The target was a CoA-binding domain-containing protein from Rhodobacterales.

Target sequence: MTDHIDALLRDIFNRTRCVAVVGFSLNPARPSHYVARYLQDLGKRIVPINPGHAGKSALGEVILPDLAAIPPEAGVDMIDLFRRSEHVPPIVDQALTHLPDLRTIWMQLGVEHQGAAQSARAAGVDVVMNRCPKIEYPRLFGAIS

Starting minibinder sequence: NNPNLTPEERRYRRRRIRARIRRLIRRFLRLLAKLRAGEISEEEMGRMFRTVDVIMRAVGELQ

Predicted starting complex, target first:
Amino acid sequence: MTDHIDALLRDIFNRTRCVAVVGFSLNPARPSHYVARYLQDLGKRIVPINPGHAGKSALGEVILPDLAAIPPEAGVDMIDLFRRSEHVPPIVDQALTHLPDLRTIWMQLGVEHQGAAQSARAAGVDVVMNRCPKIEYPRLFGAIS
Amino acid sequence: NNPNLTPEERRYRRRRIRARIRRLIRRFLRLLAKLRAGEISEEEMGRMFRTVDVIMRAVGELQ
């Protein structure tokens, strides 16, 4: 299982093109901002999601209010969830409903929901819980590892 | 089509691809029903076309 998780994480990083960041913050000191920037620096397009900031700009993108507002042509294939665990199930449902390209649901550090993960996996979507891309990428692809 | 996959890993990958295709077909059929009822929005039409495109790519991934 451990070897399978690292193989999965490598596949996710290699295949992912466009990430919706749910709970995006305009404050660069917050993880939901600087992790999004990290993914952008890796060459991923970022679609920032926050209803409280909809219409503002960040990372060269317009912030959208929810997943339903994402044009399907954006090709969002991953969501990165910076929301409390109890809020995860309705977000996963919206992702499965509105994002035809979706391949991955990534729940950040401290974010876990086994029921939502099971639902997403049954729909053929990979789930990562309680991890951060900014920690996992250098661990998996770093020159000294 | 990764030559380094074990038979077990290949079976798991194929099960995941098929599950994703089943979800996408269900979404397509729901959107198609809205189209037949004259209830589809422009955004939903775009989603329906994207869904077909994604299904076709996923079918190509089954090896």

All structures and binding changes came from a computational model, and none was measured.

## Variant 1: R23L

Arg23, on binder helix 1, hydrogen-bonded to the backbone of target Leu96 and lay against Leu96 and Ala123. Carrying R23L, the binder was predicted to bind far worse than its parent, the starting design. No reliable pose emerged, probably because leucine's short, nonpolar side chain could not supply the hydrogen bond.

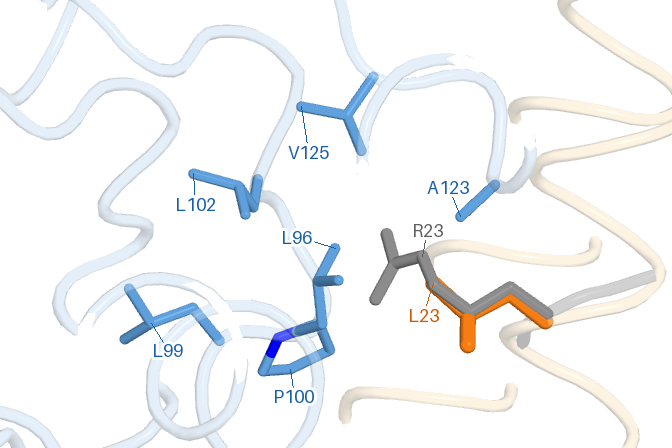
R23L near target Leu96, Pro100 and Ala123, with the old side chain gray, the new one orange and target residues blue. Each close-up shows one of several predicted models, with close polar atoms joined by dashes; the text counts only contacts that most of the models share.

## Variant 2: R50W and E61Y

On binder helix 2, Arg50 touched target Pro72 and Pro100 and formed a salt bridge with Asp101, while binder Glu61 paired with target Arg103. With R50W and E61Y, the binder became a far looser predicted partner. Its placement was uncertain. Both aromatic replacements removed a charge pair, and either could have been responsible.

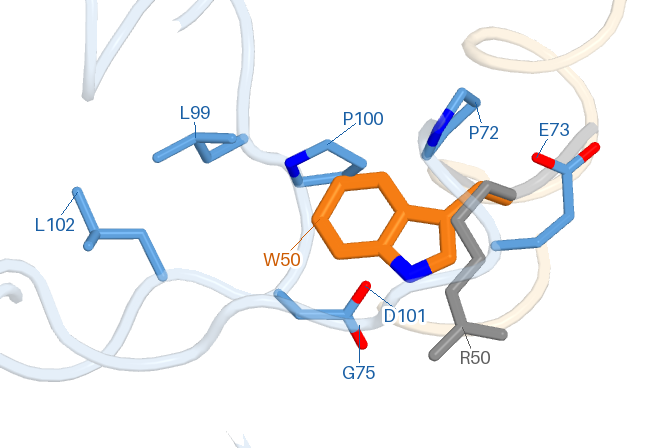
R50W laid onto the parent's pose, near target Pro72, Pro100 and Asp101.

## Variant 3: G46A

Gly46, on binder helix 2, only grazed target Pro72. The G46A variant was expected to bind more avidly than the parent. The new methyl group rested against the proline ring, likely adding nonpolar contact, and alanine may also have steadied the helix. G46A was carried forward into the new parent.

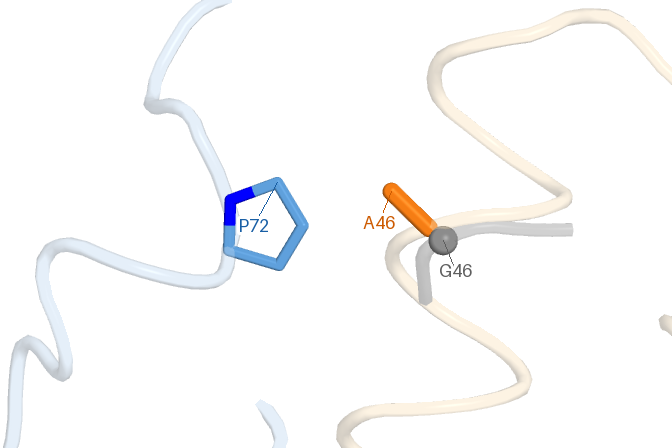
G46A beside target Pro72.

## Variant 4: V54I

Val54, on binder helix 2, sat against the target loop at Pro100 and Asp101. The binder carrying V54I fell far short of the parent in predicted binding. The model could not place it reliably, suggesting little room here for even one more carbon.

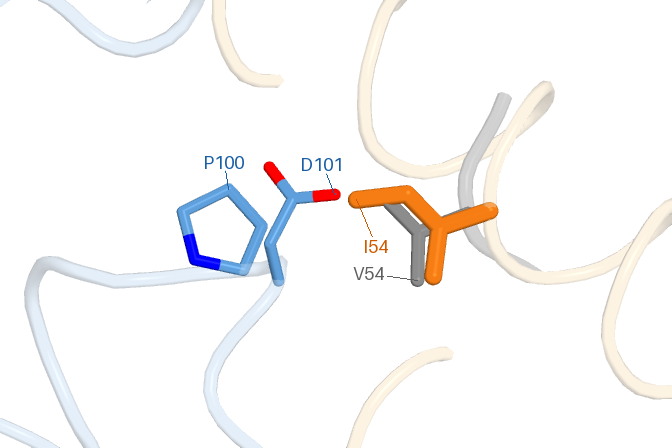
V54I with target Pro100 and Asp101.

## Variant 5: R47Q

Arg47, on binder helix 2, hydrogen-bonded to the target backbone at Ala68 and His98 and touched Pro72, His98 and Pro100. Introducing R47Q gave the target a much looser modelled partner, with no dependable pose. Glutamine can donate hydrogen bonds, but it probably lacked the reach and broad charged tip to link these separate stretches of backbone.

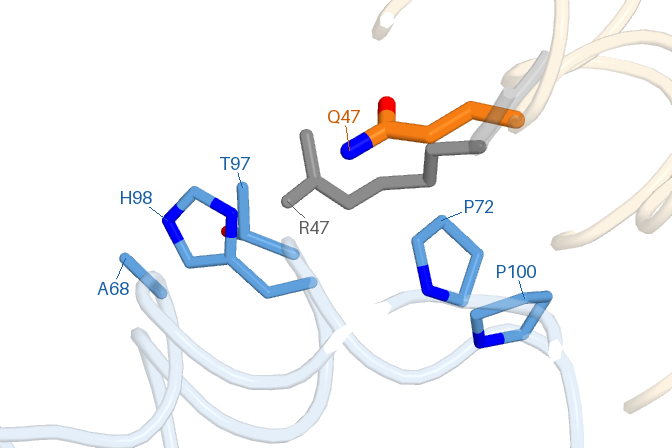
R47Q among target Ala68, Pro72, His98 and Pro100.

## Variant 6: R16W

Arg16, on binder helix 1, formed a salt bridge with target Asp126, hydrogen-bonded to the backbone of Arg121 and Val125, and lay along Arg121 and Gly124. The R16W variant was predicted to bind far less avidly than the parent. Its position was unresolved. Tryptophan's rigid, neutral ring presumably could not sustain that polar network.

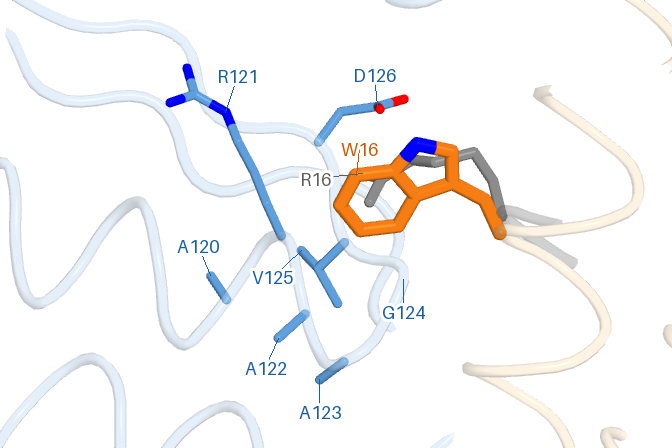
R16W laid onto the parent's pose, near target Arg121, Val125 and Asp126.

## Variant 7: A19I and R50Q

Ala19, on binder helix 1, brushed target Ala122, Ala123 and Gly124, while binder Arg50 met target Pro72, Pro100 and Asp101. Carrying A19I and R50Q, the binder greatly underperformed the parent in computed binding. No clear pose was found. Isoleucine may have crowded the end of the target helix, or glutamine's inability to form a salt bridge may have mattered more.

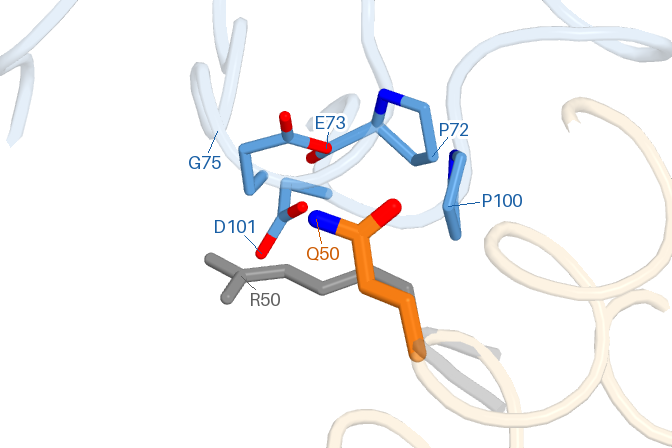
R50Q laid onto the parent's pose, near target Pro72, Pro100 and Asp101.

## Variant 8: R23I and R47Q

Binder Arg23 hydrogen-bonded to the target backbone at Leu96, and binder Arg47 did so at Ala68 and His98. With R23I and R47Q built in, the binder was modelled as a far looser partner and had no trustworthy placement. R47Q had already been costly alone, so isoleucine's share was unknown, although its side chain could not hydrogen-bond.

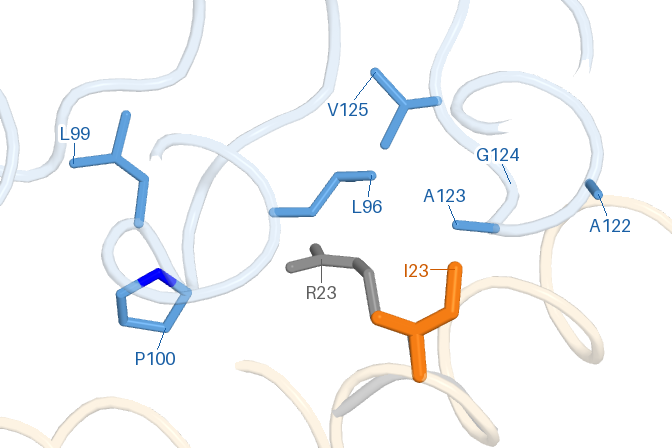
R23I laid onto the parent's pose, near target Leu96, Pro100 and Ala123.

## Variant 9: L24D

Leu24, on binder helix 1, rested against target Pro100. The L24D variant was expected to bind much less avidly than the parent. Aspartate made no consistent target contact, and the pose shifted: binder Arg23 lost its hydrogen bond and packing with target Leu96, and binder Arg27 left target Thr97. A short, charged side chain likely suited the nonpolar proline ring poorly.

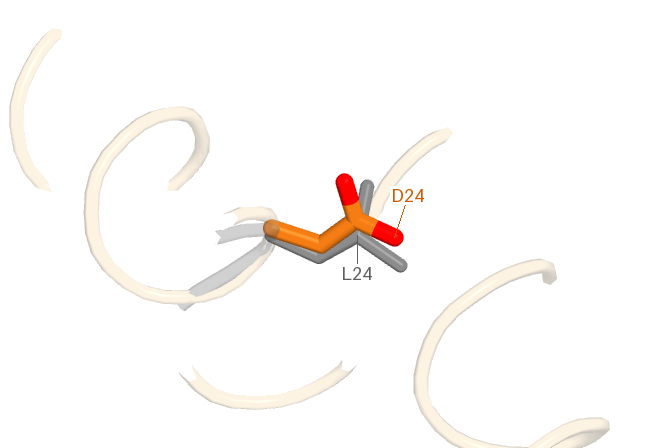
L24D, with the parent binder laid onto the variant's pose.

## Variant 10: R47K and R50M

Binder Arg47 linked the backbone of target Ala68 and His98, and binder Arg50 paired with target Asp101. The binder carrying R47K and R50M trailed the parent by a wide margin in predicted binding, and its pose was uncertain. Lysine kept the charge without arginine's hydrogen-bonding geometry, and methionine kept a long side chain without the charge. Either shortfall could explain the result.

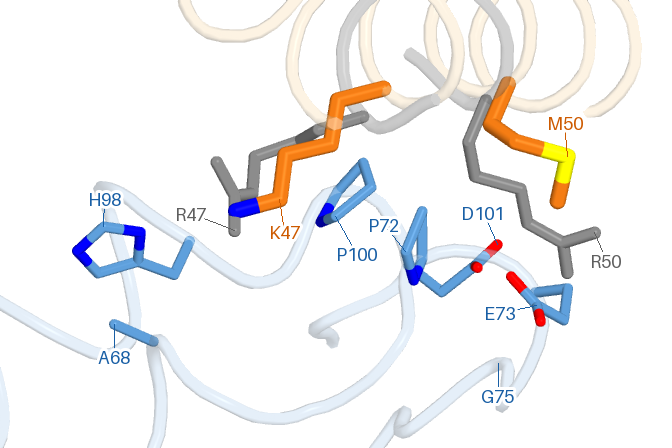
R47K and R50M with target Ala68, Pro72, His98 and Asp101.

## Variant 11: A19R and L24F

On binder helix 1, Ala19 skimmed target Ala122 through Gly124, and binder Leu24 touched target Pro100. Engineering in A19R and L24F produced a much looser predicted partner. No convincing complex formed. Both mutations added bulk, so crowding was plausible at either site.

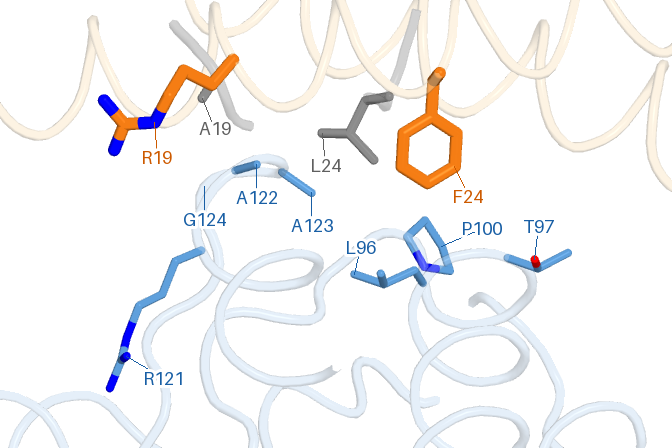
A19R and L24F with target Pro100, Ala122, Ala123 and Gly124.

## Variant 12: R27M and T51I

Arg27, on binder helix 1, touched target Thr97, while Thr51, on binder helix 2, scarcely reached target Pro100. The variant with R27M and T51I was predicted to bind more avidly than the parent.

Both new side chains settled against target Pro100, and the methionine also met His98. Binder Arg23 gained hydrogen bonds to the backbone of target Leu99 and Pro100. In exchange, binder Ala46 left target Pro72, binder Val54 left target Asp101, and binder Arg47 lost its bond to target Ala68. Fuller nonpolar cover around Pro100 probably outweighed these losses, though neither mutation could be credited alone. Both joined G46A in the parent.

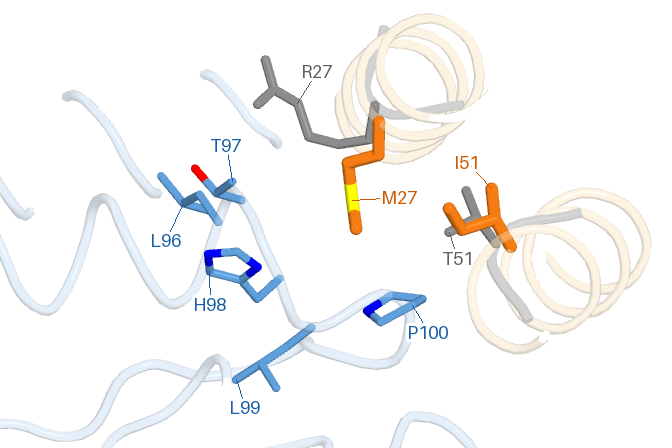
R27M and T51I with target Thr97, His98 and Pro100.

## Variant 13: R20G and L24H

Arg20, on binder helix 1, lay against target Arg103 despite their like charges, and binder Leu24 contacted target Pro100. Carrying R20G and L24H, the binder performed far below the parent in modelled binding.

Glycine only grazed target Ala123 and Gly124. Histidine touched target Pro100 and hydrogen-bonded to its backbone, but binder Arg23 lost its own bond there, and binder Arg16 came near the positive charges of target Arg15 and Arg103. Lost packing, a more flexible helix and added polarity beside the proline could all have contributed.

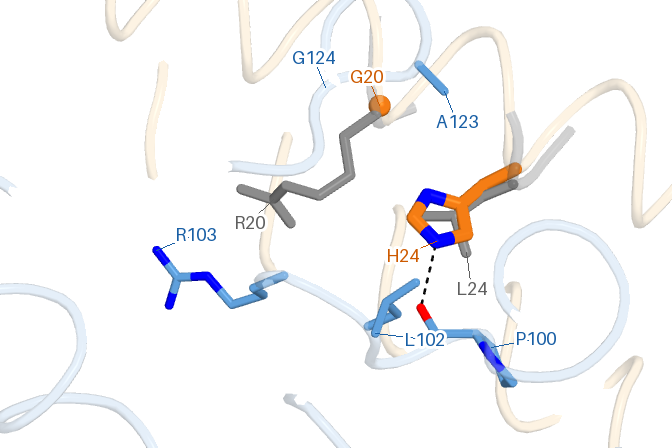
R20G and L24H with target Pro100, Arg103, Ala123 and Gly124.

## Variant 14: R47M and R50S

Binder Arg47 now hydrogen-bonded to the backbone of target Ile70 and His98, while binder Arg50 still paired with target Asp101. With R47M and R50S, the binder became a far looser computed partner and could not be placed with confidence. The likely cause was the loss of these polar links, whose separate contributions were unresolved.

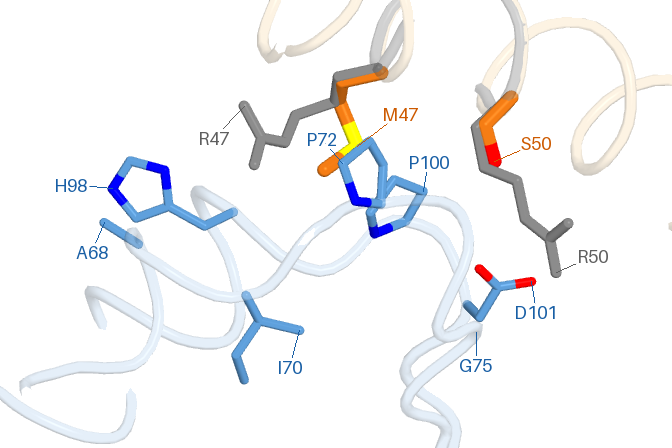
R47M and R50S laid onto the parent's pose, near target Ile70, His98 and Asp101.

## Variant 15: R16W and M27W

Binder Arg16 engaged target Asp126 and the backbone of Arg121 and Val125, while binder Met27 covered target His98 and Pro100. The variant with R16W and M27W was expected to bind far less avidly than the parent. No reliable pose emerged. R16W had been damaging alone and may have sufficed, so this said little about tryptophan at position 27.

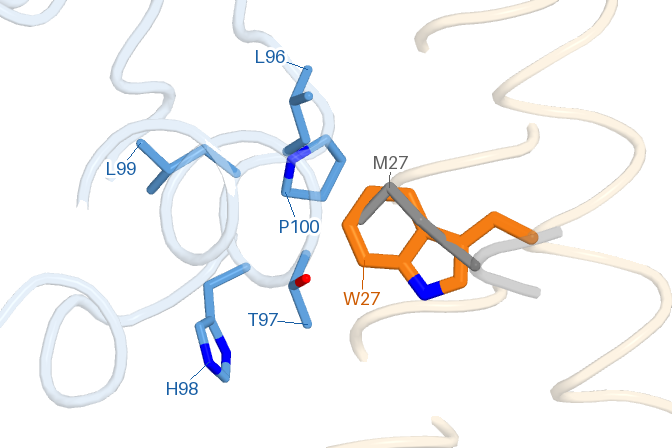
M27W with target Thr97, His98 and Pro100.

## Variant 16: L24K and V54F

Binder Leu24 and Val54 contacted target Pro100 from different helices. The binder carrying L24K and V54F lagged far behind the parent in predicted binding, with no well-defined pose. Charge at position 24 and extra bulk at 54 echoed L24D and V54I, and either may have disturbed the fit around the proline.

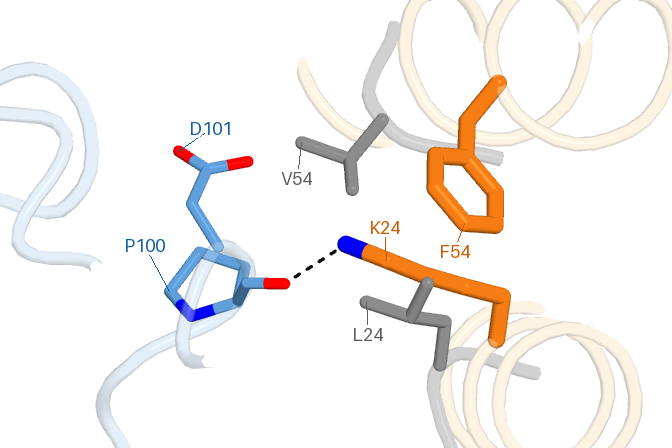
L24K and V54F with target Pro100 and Asp101.

## Variant 17: E43R

Glu43, on binder helix 2, made only glancing contact with target Pro72. Introducing E43R gave the target a tighter predicted partner. Arginine lay against target Ala69 and Pro72, binder Ala46 returned to that proline, and binder Arg47 regained its hydrogen bond to the backbone of target Ala68. The longer side chain probably helped seat this edge of the interface. Positive charge may also have suited nearby target Glu73, though no salt bridge appeared. E43R was kept.

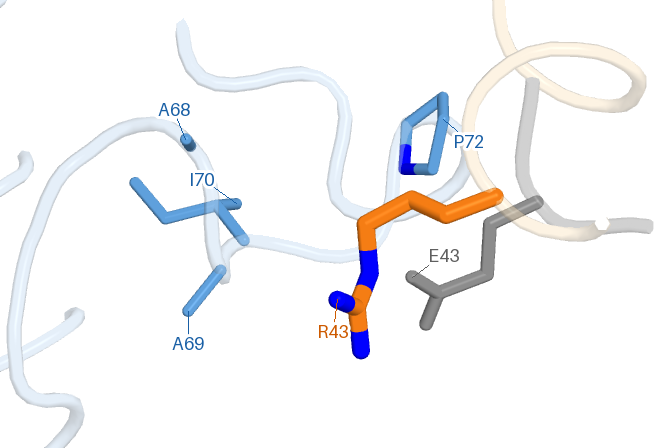
E43R with target Ala68, Ala69 and Pro72.

## Final design

The best design combined R27M, E43R, G46A and T51I. Its interface was modelled with confidence, and it was predicted to bind far better than the start.

Final sequence: NNPNLTPEERRYRRRRIRARIRRLIRMFLRLLAKLRAGEISEREMARMFRIVDVIMRAVGELQ

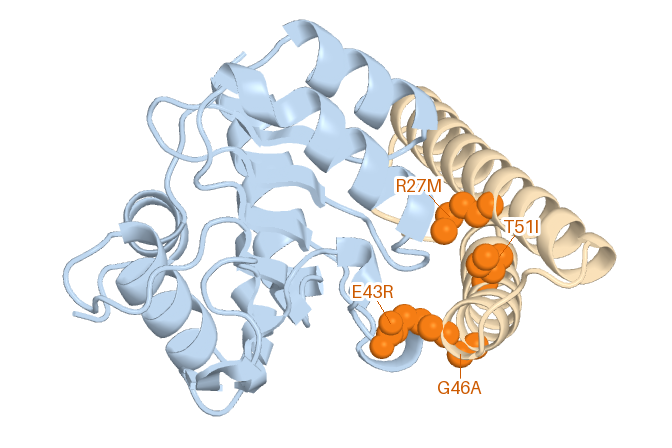
The final complex, with the target pale blue, the binder pale orange and side chains changed from the start as orange spheres.

## What the predictions favored

The predictions favored a close nonpolar fit around two target loop prolines. Binder Leu24, Met27, Ile51 and Val54 surrounded target Pro100, while the binder's small Ala46 and long Arg43 covered target Pro72.

Around this patch, they favored arginines. Binder Arg16, Arg23 and Arg47 hydrogen-bonded to the target backbone, and replacing any one alone sharply reduced predicted binding. Binder Arg16 also paired with target Asp126, and binder Arg50 and Arg57 with target Asp101. The case for the latter pair was less direct, since Arg50 was changed only alongside other residues and Arg57 was never varied.

The changes to avoid were replacing the backbone-binding arginines, putting charge at binder position 24 and enlarging binder Val54. Bulk at position 19, glycine at 20 and tyrosine at 61 also appeared in poorly predicted binders, but only in combination with other mutations. The predicted gains came from filling out light contacts near the prolines while keeping the hydrogen-bonding and salt-bridging arginines.